Target, a DUF3037 domain-containing protein from Bacteroidota: MQEKNLYEYAIIRLLPNVEREEFLNVGLILFCKHKKFIKVAFEVDENRLKAFATIDVDFIKRNLLAFQQIANADKDAGLVATFDLPSRFRWLTAMRSSMIQTSRPHPGMCADLEKTFDRIYAQLVSQMEE

Starting binder, a nanobody of 121 residues: EVQLVESGGGLVQPGGSLRLSCAASGRTSSIFLSGWFRQAPGKGRELVASIAGGGDFTYYPDSVEGRFTISRDNAKRMVYLQMNSLRAEDTAVYYCAAQAGHPFVDSTIYWGQGTQVTVSS

The site is mostly helical, with adjoining loops. Target Leu79 meets binder Leu33, Phe37, Gln99 and Ile109, while target Phe83 meets binder Leu47 and Ser50. Target Ser87, Arg90 and Trp91 face CDR2, and binder Phe104 in CDR3 reaches a largely hydrophobic patch around target Phe67 and Ile70. Numbering is sequential along each chain, without an antibody scheme.

All structures and effects of edits here are inferred from computational prediction, not measured. Each variant is built on and compared with the baseline, the best design so far.

## Variant 1: Asp106Pro

Binder Asp106, in CDR3, only grazes target Arg62. With proline there, predicted binding is unchanged, and the edit is set aside. Pro106 holds no lasting contact and binder Val105 loses target Arg62, suggesting that this edge contributes little.

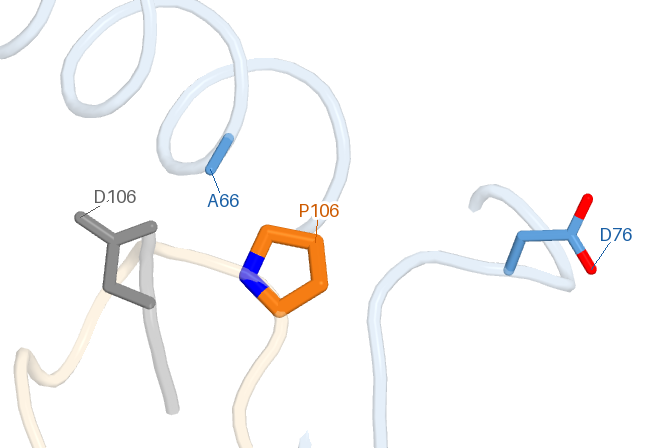
Asp106Pro near target Ala66 and Asp76, with the old side chain gray, the new one orange and target residues blue. Each close-up shows one of several predicted models, with close polar atoms joined by dashes; the text follows the consensus of the predictions, so the two can differ.

## Variant 2: Tyr59Ile

In CDR2, binder Tyr59 rests against target Ser87. Isoleucine is predicted to strengthen binding greatly, and this becomes the baseline. Ile59 touches both Ser87 and target Trp91, and binder Asp62 gains a salt bridge to target Lys33. A compact hydrophobic side chain may fit beside the tryptophan better than a long phenol.

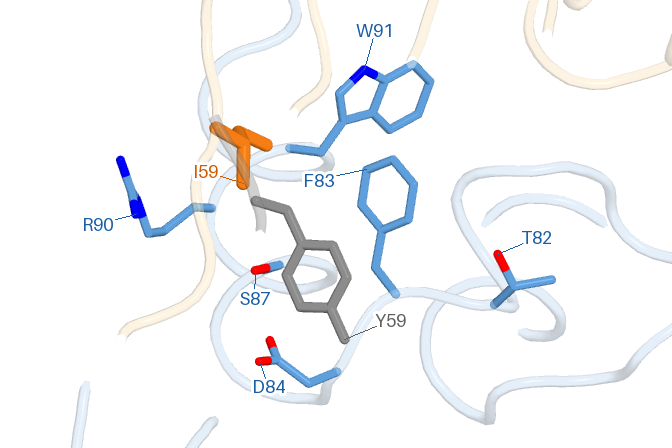
Tyr59Ile with target Phe83, Ser87, Arg90 and Trp91.

## Variant 3: Ser50Leu and Phe104Leu

Binder Ser50, in CDR2, touches target Phe83. Binder Phe104 contacts target Asn63, Ala66, Phe67, Ile70, Trp91, Ser98 and Ile100. The predicted effect of the two leucines is negative, so neither is kept. Leu50 still meets Phe83, while Leu104 gains target Met95 but loses Ala66, Ile70, Trp91 and Ser98. Poorer filling at 104 or crowding at 50 could be responsible.

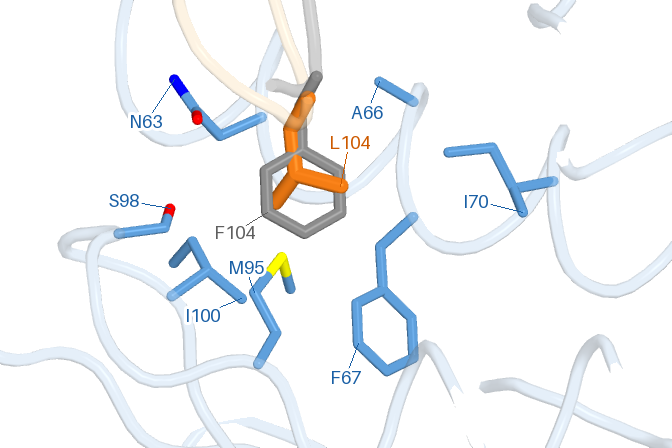
Phe104Leu among target Asn63, Phe67, Met95 and Ile100.

## Variant 4: Val105Pro

Binder Val105, in CDR3, lies against target Phe59 and Arg62. Proline is predicted to weaken binding, and the baseline stands. Pro105 merely brushes target Arg62, Asn63 and Ala66, and binder Phe104 loses target Ile100. Proline's constrained backbone may reshape the loop and draw it away from Phe59.

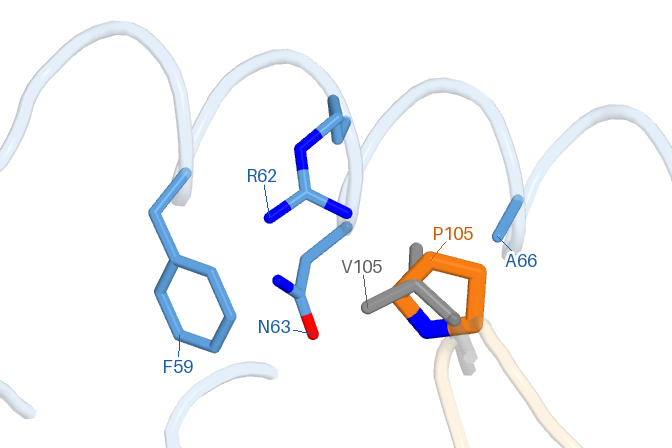
Val105Pro beside target Phe59, Arg62, Asn63 and Ala66.

## Variant 5: Ala97Met

At the base of CDR3, binder Ala97 touches target Leu79. Methionine sharply reduces predicted binding and is dropped. Met97 still reaches Leu79, but binder Leu33 shifts from Leu79 to target Trp91, binder Ser50 loses target Phe83, and binder Phe57 loses Trp91. The longer side chain probably takes up room that Leu79 needs.

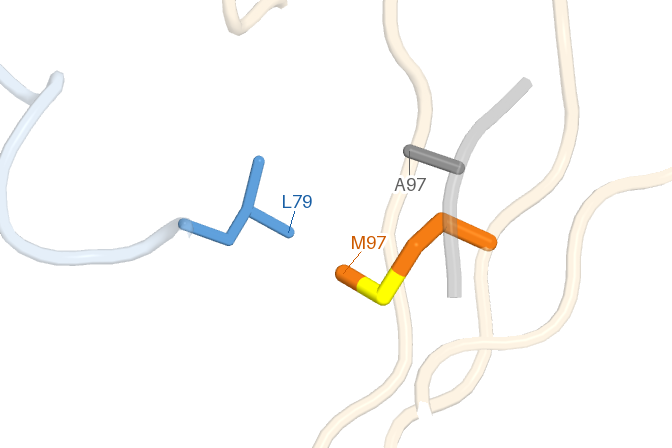
Ala97Met next to target Leu79.

## Variant 6: Phe104Tyr

This edit adds a hydroxyl to binder Phe104, the ring lying among target Phe67, Ile70 and Trp91. Predicted binding holds level, so phenylalanine stays. Tyr104 keeps the old contacts and adds target Leu92, while binder Ile59 gains target Phe83 and binder Val105 gains target Asn63. The patch seems to accept the hydroxyl without rewarding it.

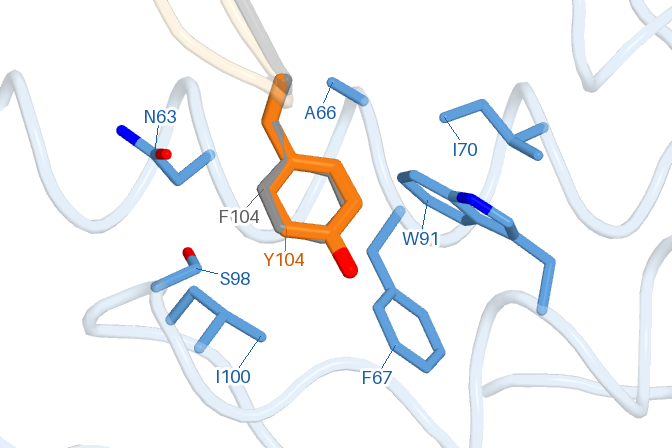
Phe104Tyr among target Asn63, Phe67, Ile70 and Trp91.

## Variant 7: Ile59Tyr and Val105Pro

Binder Ile59 contacts target Ser87 and Trp91, and binder Val105 contacts target Phe59 and Arg62. With tyrosine restored and proline added, the predicted effect is strongly negative, and both are discarded. The binder cannot be placed reliably, so its contacts are unknown. The result agrees with variants 2 and 4, where each of these residues was the less favorable choice.

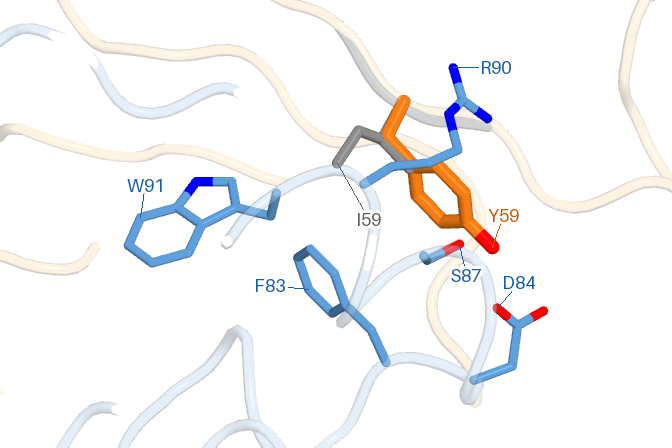
Ile59Tyr laid onto the earlier design's pose, near target Ser87, Arg90 and Trp91.

## Variant 8: Phe104His

Histidine puts a smaller, more polar ring in place of binder Phe104, which spans the patch from target Asn63 to Ile100. Predicted binding is about the same, and the baseline is retained. Yet His104 keeps only Asn63, and binder Val105 loses target Arg62. The contacts do not explain this tolerance, which cautions against judging a residue by how much it touches.

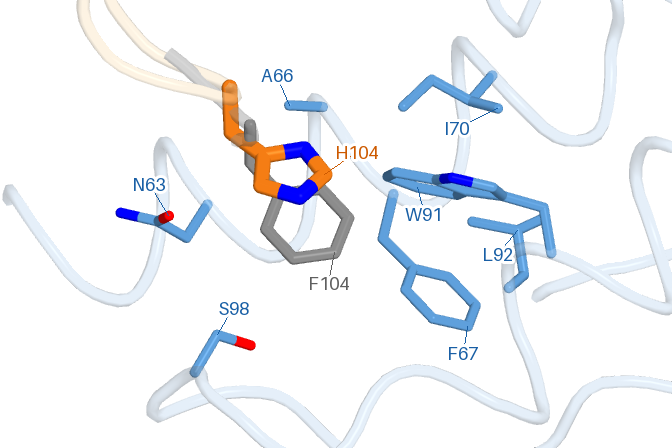
Phe104His with target Asn63, Phe67, Ile70 and Trp91.

## Variant 9: Gln99Phe

Binder Gln99, in CDR3, leans on target Leu79 and hydrogen-bonds to its backbone. Predicted binding is reduced with phenylalanine, which is not kept. Phe99 touches Leu79 without the hydrogen bond, binder Leu33 and Ala97 lose Leu79, and binder Ser50 loses target Phe83. New contacts with target Trp91, Leu92 and Ser98 apparently cannot make up for a polar anchor on this loop.

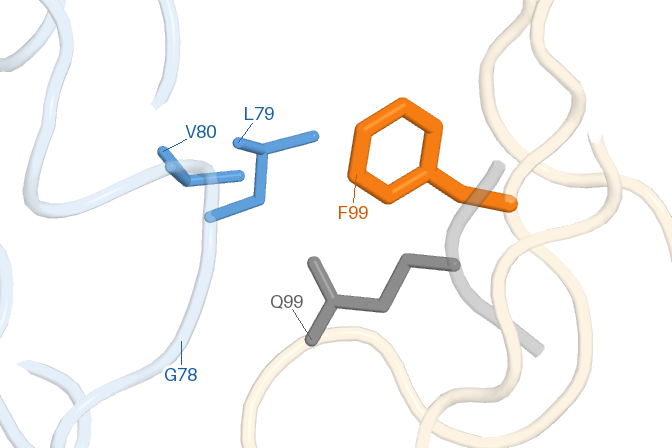
Gln99Phe beside target Gly78, Leu79 and Val80.

## Variant 10: Gly54Asn

Binder Gly54, in CDR2, has no persistent contact with the target. Asparagine improves predicted binding and joins the baseline. Asn54 makes no lasting contact either, so contacts do not account for the gain. An effect on the shape of CDR2 is one possibility.

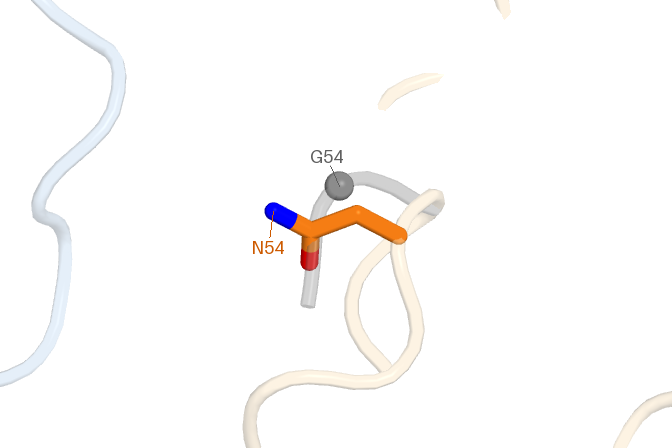
Gly54Asn, with no target residue close enough to be drawn.

## Variant 11: Ile109Phe

Binder Ile109, late in CDR3, sits against target Gly78 and Leu79. Phenylalanine is predicted to weaken binding substantially, so isoleucine remains. Phe109 keeps both contacts, but binder Leu33 moves to target Trp91, binder Ala97 loses Leu79, and binder Gln99 loses its hydrogen bond. The ring likely pushes Leu79 out of its seat.

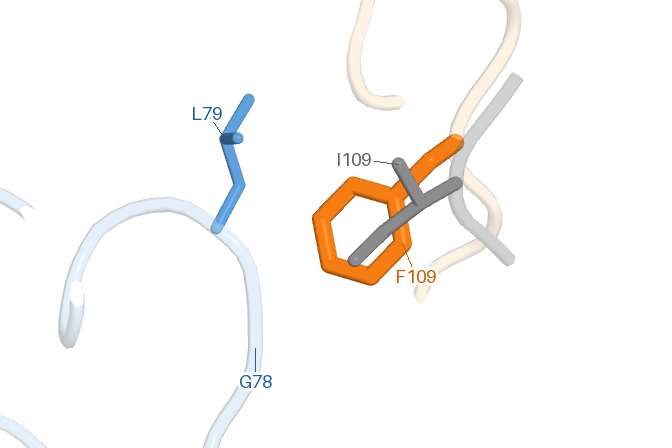
Ile109Phe against target Gly78 and Leu79.

## Variant 12: Asp106Glu

In the current baseline, binder Asp106 forms a salt bridge with target Arg62. Lengthening it to glutamate leaves predicted binding unchanged, and the edit is not adopted. Glu106 makes the same bridge, presumably because the flexible arginine can reach either acid.

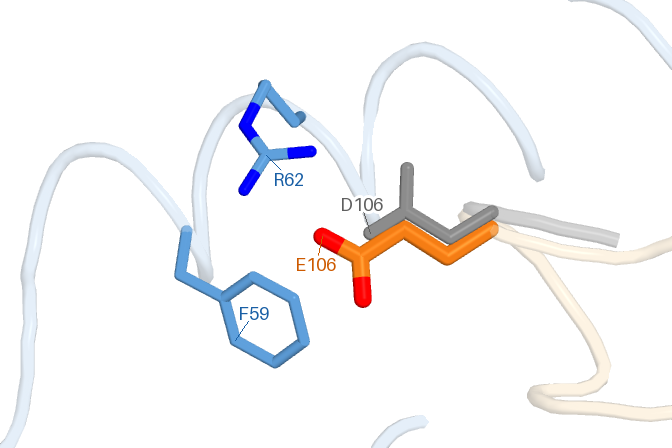
Asp106Glu near target Phe59 and Arg62.

## Variant 13: Phe57Val

Binder Phe57, in CDR2, covers target Trp91, Ala94 and Met95. The predicted effect of valine is negative, and the baseline stands. Val57 reaches only Ala94, binder Phe32 loses Trp91, and the salt bridge from binder Asp106 disappears. Valine is probably too short to cover this hydrophobic surface.

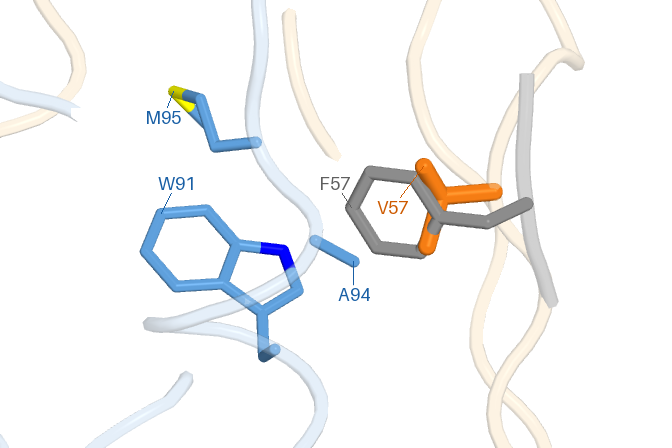
Phe57Val with target Trp91, Ala94 and Met95.

## Variant 14: Ile59Asp and Gln99Val

Binder Ile59 now contacts target Ser87, Arg90 and Trp91, while binder Gln99 hydrogen-bonds to the backbone of target Leu79. Predicted binding falls steeply with this pair, and neither is carried forward. No dependable bound arrangement emerges. Aspartate puts a charge where a hydrophobic group met Trp91, and valine's side chain cannot hydrogen-bond, so either edit or both may be the cause.

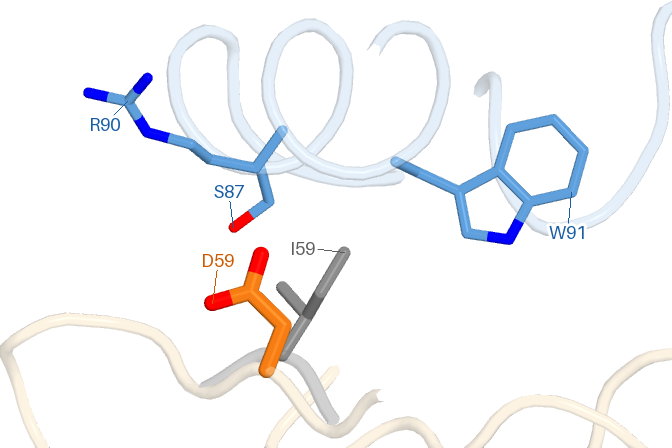
Ile59Asp laid onto the earlier design's pose, near target Ser87, Arg90 and Trp91.

## Variant 15: Leu33Phe

In CDR1, binder Leu33 touches target Leu79. Phenylalanine is predicted to weaken binding, so leucine is retained. Phe33 keeps Leu79 and adds target Phe83, but binder Ala97 and Gln99 no longer nestle against Leu79. Extra bulk again seems to displace neighboring contacts.

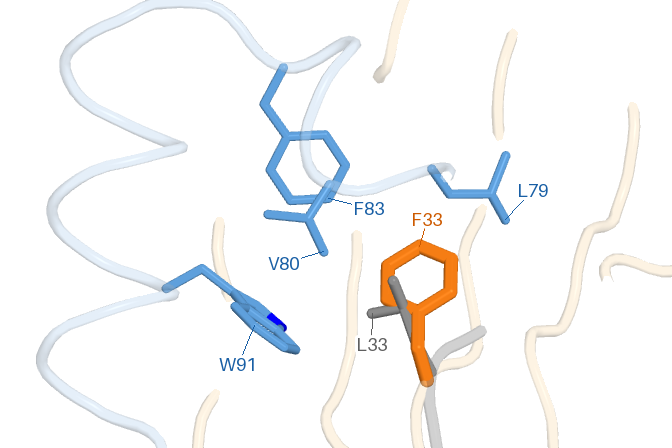
Leu33Phe among target Leu79, Val80, Phe83 and Trp91.

## Variant 16: Gln99Glu and Asp106Pro

Binder Gln99 touches target Leu79 and bonds to its backbone, and binder Asp106 pairs with target Arg62. Predicted binding is improved, and both edits enter the baseline. Glu99 keeps its hold on Leu79 and adds target Gly78, while binder Phe104 gains target Leu92. Pro106 gives up the salt bridge, and binder Val105 loses Arg62.

A carboxylate may be a better hydrogen-bond acceptor for this loop. Asp106Pro alone was neutral in variant 1, but on a different baseline, so the gain cannot be assigned to either edit.

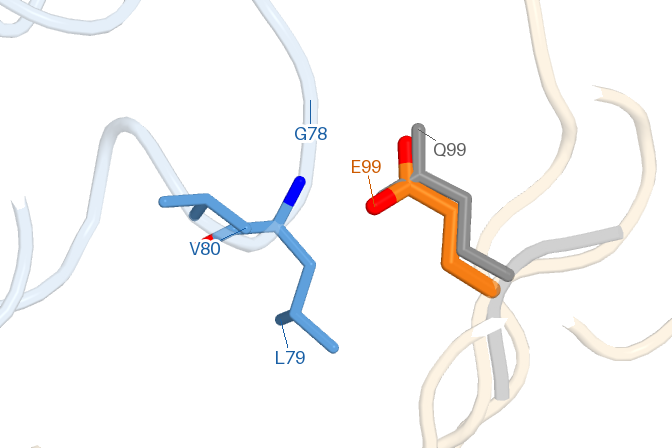
Gln99Glu beside target Gly78, Leu79 and Val80.

## Variant 17: Ala97Arg

Arginine replaces binder Ala97, whose methyl group touches target Leu79. The predicted effect is strongly negative, and alanine stays. The complex has no trustworthy arrangement from which to read contacts. As with methionine, size is a likely problem, here compounded by a charge beside a hydrophobic residue.

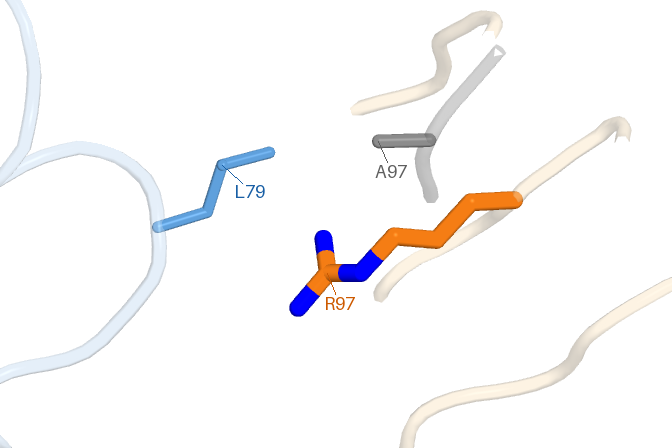
Ala97Arg next to target Leu79.

## The resulting design

The best design overall is variant 16: EVQLVESGGGLVQPGGSLRLSCAASGRTSSIFLSGWFRQAPGKGRELVASIAGNGDFTIYPDSVEGRFTISRDNAKRMVYLQMNSLRAEDTAVYYCAAEAGHPFVPSTIYWGQGTQVTVSS

It carries Gly54Asn, Tyr59Ile, Gln99Glu and Asp106Pro. Its predicted binding is greatly improved over the start, and its interface is modelled with confidence.

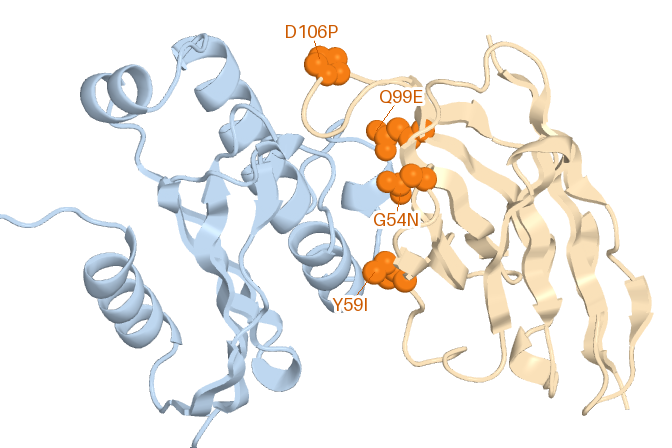
The whole final complex, with the target pale blue, the binder pale orange and side chains that differ from the start as orange spheres.

## What this target wants

The predictions favor a close, uncrowded seat for target Leu79, lined by binder Leu33, Phe37, Ala97, Ile109 and Trp111. Position 97 should stay small, and 33 and 109 aliphatic, since every enlargement tried at these positions weakens predicted binding. Position 99 favors glutamine or glutamate, which can hydrogen-bond to the Leu79 backbone.

Around target Trp91, the predictions favor compact, hydrophobic isoleucine at binder position 59 and a broad ring at 57. Asparagine is preferred to glycine at 54, for reasons that remain unclear.

Binder position 104 accepts phenylalanine, tyrosine or histidine, and valine at 105 keeps contact with target Phe59. Position 106 is permissive, and its salt bridge to target Arg62 appears dispensable. The changes to avoid, by these predictions, are extra bulk around Leu79, loss of the polar group at 99, a return to tyrosine at 59, a short side chain at 57 and proline at 105.